User: A proline in an exposed loop marks this site on the ThiamineS protein from Staphylothermus, and a nanobody is modelled around it.

The target: MIKVMILPDRKTLIVDKKSIKAKKLLDLLGIDDPDSVALVINDRVIDLDREGENMIKERDKVLMIRQAIGG

The starting nanobody: QVQLVESGGGLVQTGGSLRLSCAASGRTDGIIIVGWFRQAPGKEREFVSSISFLGGGTFYANSVKGRFTISRDNAKNTVYLQMNSLKAEDTAVYYCAAYSLGGKSNDDDWAYNYWGQGTQVTVSS

This is the structural model for those sequences.
């Protein structure tokens, strides 16, 4: 299982997968606008345009940080 | 290493206002988000408000919306929580917390890796 921490409110979501592509994680979580979140994996901010094919695995530290609309 | 120091707590009457500060020092260039949490005696620590350093977005718990405002002063590495229309239910120790990239913090709270010592807010009638 892959654990995803949602900030700011520290909610944990469980993804019942052993691995998933970074861009597919957003699709699975129903995130239509990738600019609405920042994806941080193992203390690195992920650029989905360049790194969307990167595999997320069960032991990875996965944070998803909600972004405000209009920034 | 990041250190967070809260200040601005105190005793105030219902309906009053306080402004909390969270001053960050050390290696602050990796900070992604700062949040305020509070804990009343015998209760779980709860989310109050946050500000993202990635886009400036702000979030509030429903219980404080319209009364509390979070803001940031980049020049001073300080985050503020303006608390207006205070209620007895706001009585708690208020903590600031940060998630910073590259932090080697303990793994017990793998989201927010730095925490302040807390500042007491007491609202009396």
């Amino acid at each position: 299982m892959i654990k995803v921490m949602i900030l700011p409110d520290r909610k944990t979501l469980i993804v019942d997968k052993k691995s998933i592509k970074a861009k597919k994680l957003l699709d699975l979580l129903g995130i239509d606008d990738p600019d609405s979140v920042a994806l941080v994996i193992n203390d690195r901010v992920i650029d989905l345009d360049r790194e969307g094919e990167n595999m997320i695995k069960e032991r990875d530290k996965v944070l998803m940080i909600r972004q405000a609309i209009g920034g | 290493q990041v250190q967070l120091v809260e200040s601005g707590g105190g005793l105030v009457q219902t309906g009053g206002s306080l402004r909390l500060s969270c001053a960050a020092s050390g290696r602050t260039d990796g900070i992604i988000i700062v949040g305020w949490f509070r804990q009343a005696p015998g209760k779980e620590r709860e989310f109050v408000s946050s500000i993202s350093f990635l886009g400036g977005g702000t979030f509030y718990a429903n219980s404080v919306k319209g009364r509390f405002t979070i803001s940031r002063d980049n020049a001073k590495n300080t985050v503020y929580l303006q608390m207006n229309s205070l209620k007895a239910e706001d009585t708690a120790v208020y903590y600031c917390a940060a998630y910073s990239l590259g932090g080697k913090s303990n793994d017990d709270d793998w989201a927010y890796n730095y925490w302040g010592q807390g500042t007491q807010v007491t609202v009396s009638s």

How should I read the results?

Expert: All structures and binding effects here are computed, not measured. Numbering runs sequentially along each chain, with no antibody scheme. The proline is the target's P8, beside strands carrying M5, L7, L63 and I65. Each round is compared with the best design so far.

User: The first round is G102A, in the nanobody's CDR3, where glycine grazes the target's D43. Any predicted binding penalty?

Expert: None, and no bonus either. Alanine makes no lasting contact, so its methyl group seems to add nothing. The starting design stays.

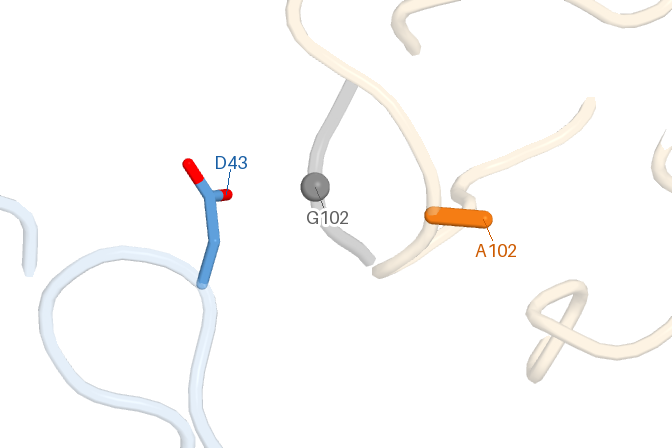
G102A beside target D43, with the old side chain gray, the new one orange and target residues blue. Dashes in these pictures mark polar contacts in a single prediction; a bond that most other predictions lack is treated as absent in the text.

User: Next come I32G in CDR1, plus T58Y and F59K in CDR2. I32 rests on the target's I65, T58 brushes A68, and F59 covers P8 and R66. Do they favour or disfavour predicted binding?

Expert: They strongly disfavour it, leaving no reliable pose. Losing two hydrophobic side chains and putting lysine near the target's R66 could both hurt, but the effects are inseparable.

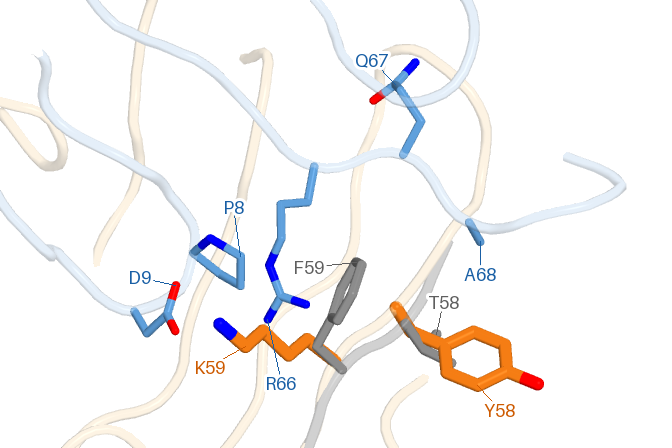
F59K and T58Y, overlaid on the earlier pose, near target P8, R66 and A68.

User: CDR3's Y112 lies against the target's L7, P8 and R10 and hydrogen-bonds to the P8 backbone. With Y112S, is modelled binding tightened or loosened?

Expert: Loosened, by the look of it, and the pose becomes uncertain. Serine keeps a hydroxyl but probably lacks the reach and surface of the ring.

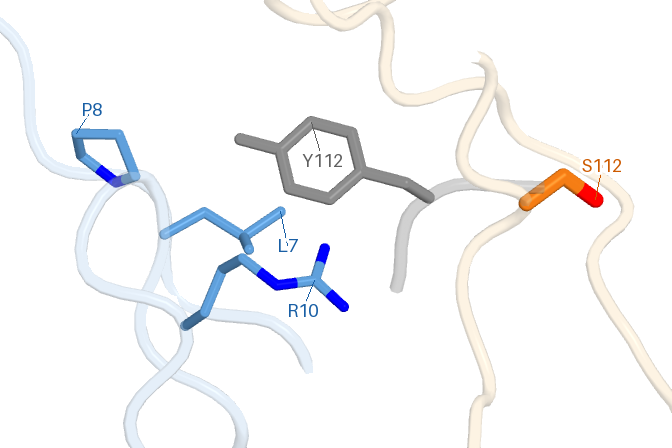
Y112S beside target L7, P8 and R10.

User: Nanobody G57, in CDR2, skims the target's A68, while F59 and Y112 both touch P8. Are G57A, F59L and Y112D tolerated without loss of predicted affinity?

Expert: No, much is lost, and no dependable pose emerges. Removing two aromatic rings from around the proline is a plausible cause, though no substitution is isolated.

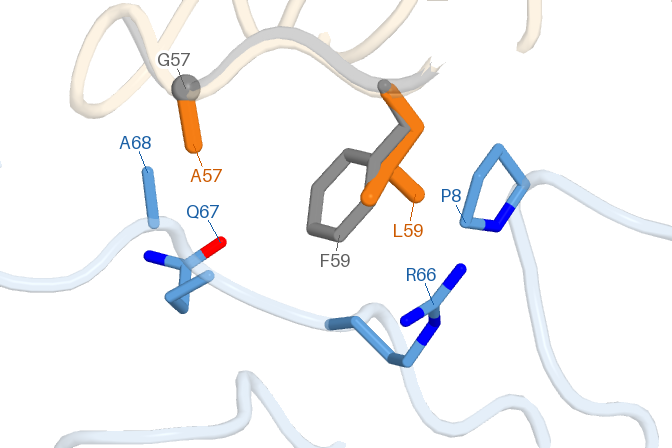
F59L and G57A, overlaid on the earlier pose, near target P8, R66 and A68.

User: I33, in CDR1, nestles against the target's L7 and P8. How's computed binding affected by I33W?

Expert: Negatively, and the nanobody can't be placed with confidence. Tryptophan is hydrophobic too, but may be too bulky for this space.

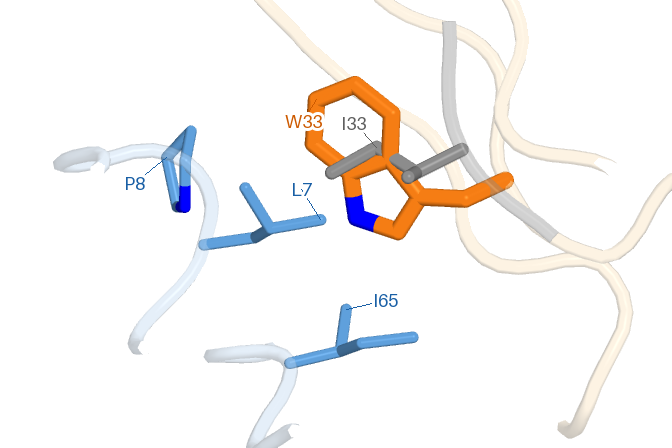
I33W among target L7, P8 and I65.

User: CDR3's W110 spreads over the target's V4, M5, K61, V62 and L63. Does W110Y leave predicted binding intact?

Expert: Yes, essentially untouched. Yet tyrosine only brushes M5 and R10, so the contacts don't explain the tie. Tryptophan stays.

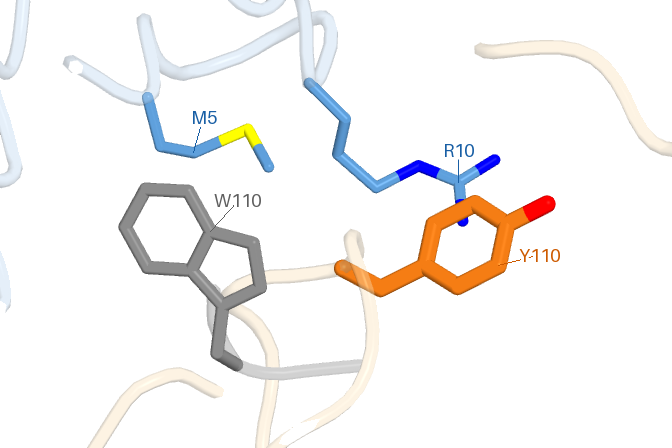
W110Y near target M5 and R10, with the old binder overlaid on the new pose.

User: S50, in CDR2, sits against the target's P8. Any predicted penalty from S50F?

Expert: Yes, a penalty, with no trustworthy pose. Aromatic rings often suit proline, but several already surround this one, and another probably crowds it.

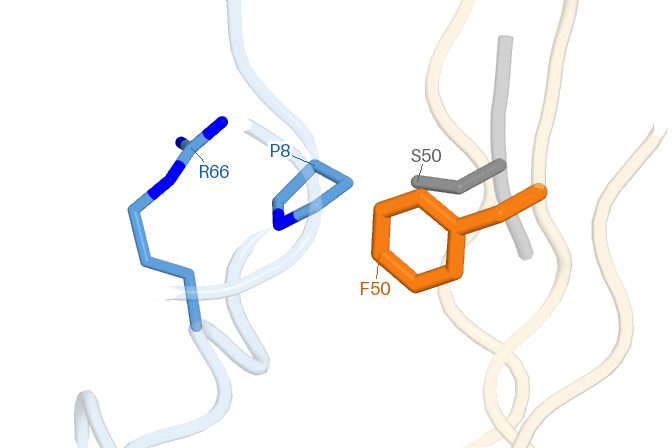
S50F near target P8 and R66.

User: CDR3's D109 forms a salt bridge with the target's R10. Comment on whether D109F favours or disfavours modelled binding.

Expert: It does neither. Phenylalanine finds no stable contact, which suggests the bridge contributes little in this design. Aspartate is retained.

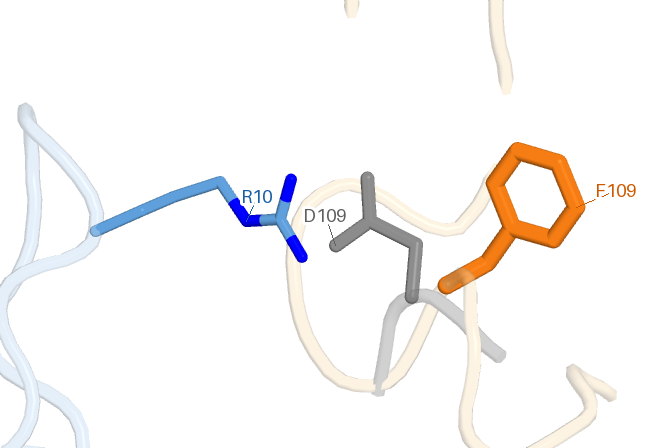
D109F beside target R10.

User: Now I32V, with Y99D and L101T in CDR3. I32 meets the target's I65, Y99 touches V40 and L63 and hydrogen-bonds to D43, and L101 leans on D43 and V45. Is predicted binding tightened or loosened?

Expert: Loosened, apparently, and the pose is unresolved. All three shed hydrophobic surface, and the new aspartate may repel the target's D43. The starting design remains the best so far.

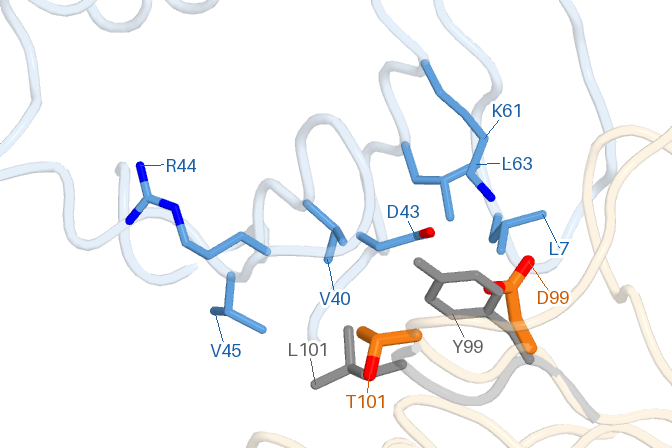
Y99D and L101T near target V40, D43, V45 and L63.

User: S52, in CDR2, just reaches the target's Q67. Is S52T tolerated without loss of predicted affinity?

Expert: Yes, and it even improves, making this the best design so far. Threonine only grazes R66, but CDR3 gains contacts: the G102 backbone hydrogen-bonds to the target's D43, while S105 hydrogen-bonds to its K61 and D107 forms a salt bridge there. The benefit may therefore be indirect.

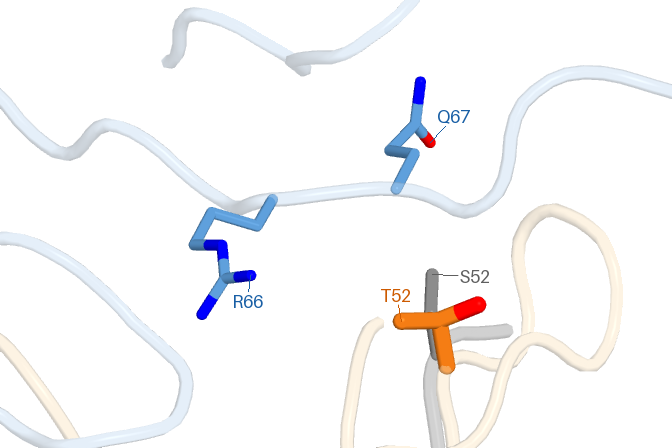
S52T near target R66 and Q67.

User: Next are F53G, Y99H and S105T. CDR2's F53 has no persistent contact, Y99 touches the target's V40, L63 and D43, and S105 bonds to K61. How's predicted binding affected?

Expert: Positively, so all three carry forward. H99 keeps the D43 hydrogen bond and L63 contact, T105 keeps the K61 bond, and G53 makes no steady contact. The nanobody's R45 also no longer sits close to the target's like-charged R10. This round alone can't assign the credit.

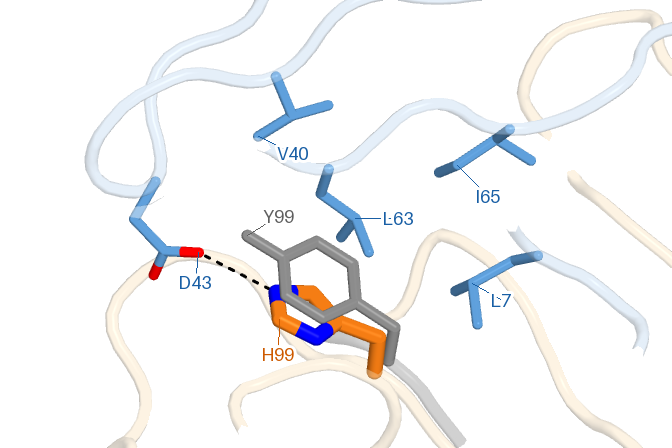
Y99H among target V40, D43 and L63.

User: In CDR3, G102 bonds through its backbone to the target's D43, G103 grazes it, and D109 pairs with R10. Do G102K, G103N and D109E leave modelled binding intact?

Expert: No, they impair it severely, and no convincing pose remains. The glycines may permit a turn that longer side chains disturb, although alanine at 102 is tolerated in the starting design and D109E could contribute.

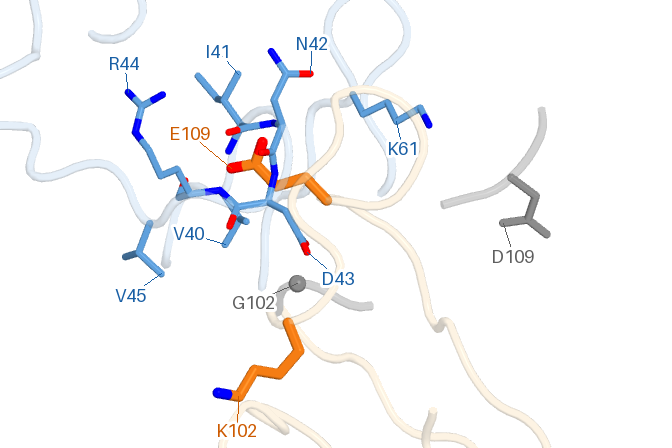
D109E and G102K, overlaid on the earlier pose, with target D43, V45 and K61.

User: Nanobody H99 hydrogen-bonds to the target's D43 and touches L63. Any predicted penalty from reverting it with H99Y?

Expert: Yes, a large one. Tyrosine keeps both contacts and regains V40, so the contacts don't account for it. Perhaps the smaller histidine fits better beside the acidic D43. This isolates position 99, and histidine stays.

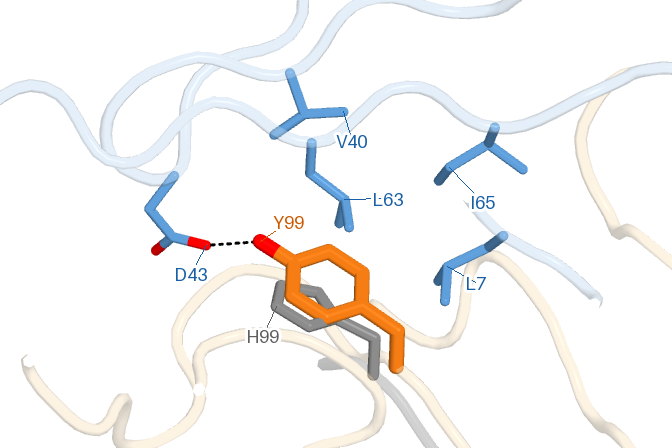
H99Y among target V40, D43 and L63.

User: Nanobody T52 now lightly touches the target's I65 and Q67. Does T52N favour or disfavour computed binding?

Expert: It favours it, giving a new best design so far. Asparagine hydrogen-bonds to the target's Q67 and the backbone of R66, although the nanobody's F59 loses contact with A68. The amide probably reaches partners that the shorter serine and threonine cannot.

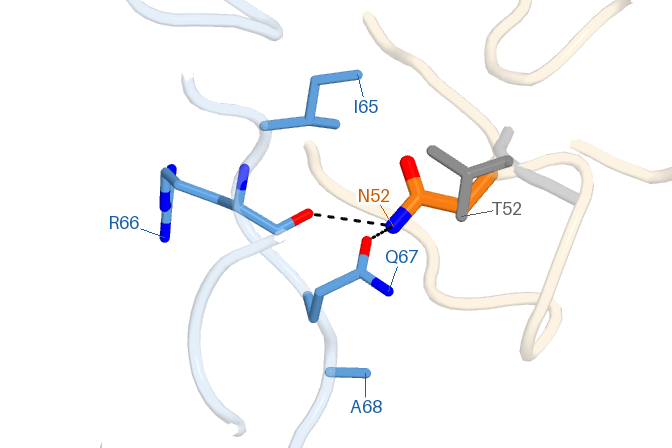
T52N beside target I65, R66 and Q67.

User: CDR3's A111 rests on the target's M5. With A111V, is predicted binding tightened or loosened?

Expert: Greatly loosened. Valine touches L7 and L63 as well as M5, but the nanobody loses D107's salt bridge with K61 and D108's backbone bond to K3. T105 now bonds to K61 through its backbone instead. The added bulk seems to shift the loop away from its polar partners.

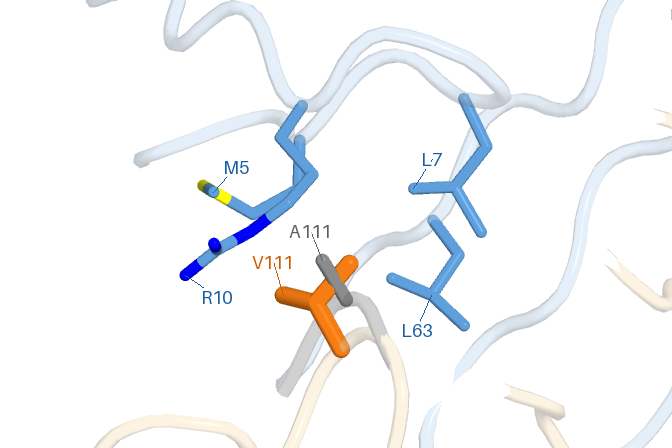
A111V among target M5, L7 and L63.

User: Nanobody N52 bonds to the target's R66 and Q67, H99 meets D43 and L63, and T105 bonds to K61. Are N52T, H99Y and T105G tolerated without loss of predicted affinity?

Expert: No, it falls sharply. T52 and G105 make no lasting contacts, while Y99 keeps D43 and L63. A111 gains the target's L7, but I32 leaves I65 and G102 loses its D43 bond. Both reversions are unfavourable in single comparisons, so T105G's share is unclear.

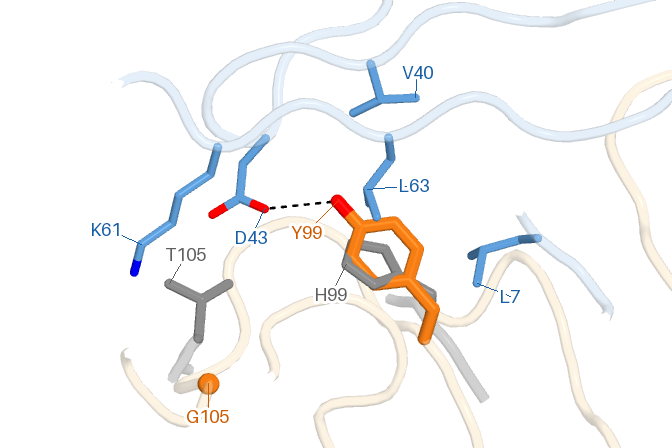
H99Y and T105G near target D43, K61 and L63.

User: With nanobody H99 still against the target's D43 and L63, how's modelled binding affected by H99W?

Expert: Very negatively. Tryptophan contacts L7, V40, L63 and I65 but loses the D43 bond. The nanobody's I33 replaces I32 on I65 and leaves P8, and N52 loses its Q67 bond. The large ring appears to displace its neighbours.

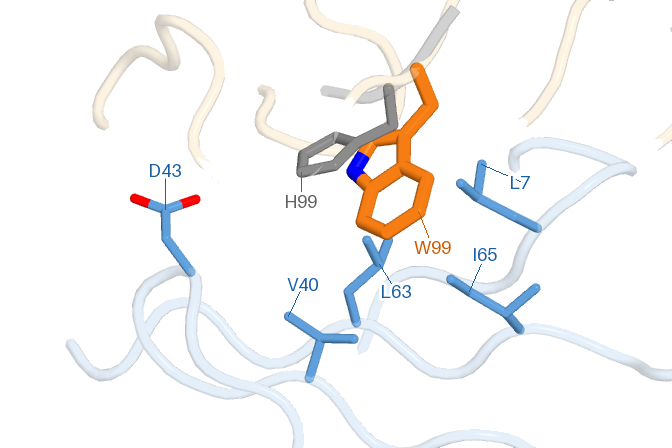
H99W among target L7, V40, D43, L63 and I65.

User: CDR1's I32 lies against the target's I65. Does I32P leave predicted binding intact?

Expert: No, it badly impairs it, and the pose is no longer credible. Proline may both shorten the hydrophobic contact and distort the loop.

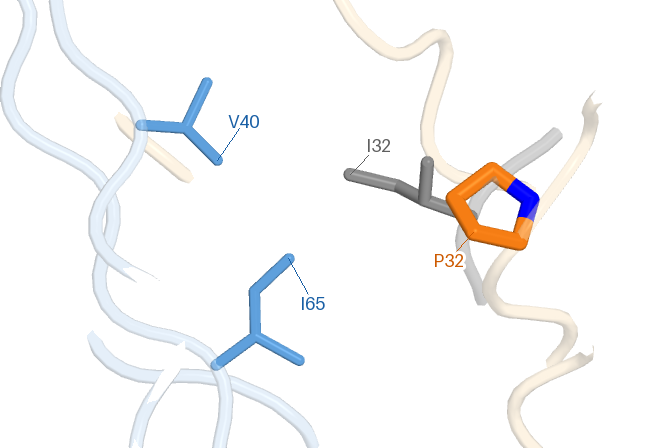
I32P, overlaid on the earlier pose, near target V40 and I65.

User: Which design comes out best overall?

Expert: The one from the T52N round, carrying S52N, F53G, Y99H and S105T relative to the start. It is predicted to bind far better, with a confidently modelled interface.

Its sequence: QVQLVESGGGLVQTGGSLRLSCAASGRTDGIIIVGWFRQAPGKEREFVSSINGLGGGTFYANSVKGRFTISRDNAKNTVYLQMNSLKAEDTAVYYCAAHSLGGKTNDDDWAYNYWGQGTQVTVSS

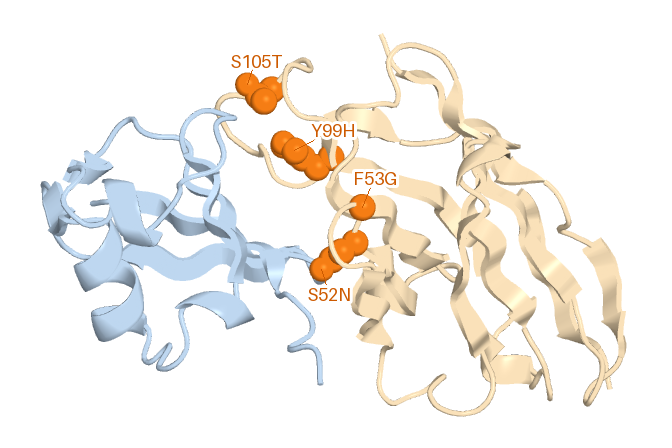
The final complex, target pale blue and binder pale orange, with side chains that differ from the start as orange spheres.

User: What does this target want from a binder?

Expert: The predictions favour a snug hydrophobic cup around the target's P8 and L7, built from the nanobody's I33, F47, F59 and Y112 with a small S50. I32 covers the target's I65, and a compact A111 sits on M5. W110 spans the nearby strands, though tyrosine there and loss of D109's salt bridge are each tolerated in the starting design.

Around that core, they favour polar side chains that fit: asparagine at 52 for the target's R66 backbone and Q67, histidine at 99 for D43, and T105 and D107 for K61, although those two are never tested alone.

They disfavour extra bulk at nanobody positions 33, 50, 99 and 111, proline at 32, and removing the ring at 112. Added hydrophobic contact is no predicted gain here when it costs the surrounding hydrogen bonds and salt bridges.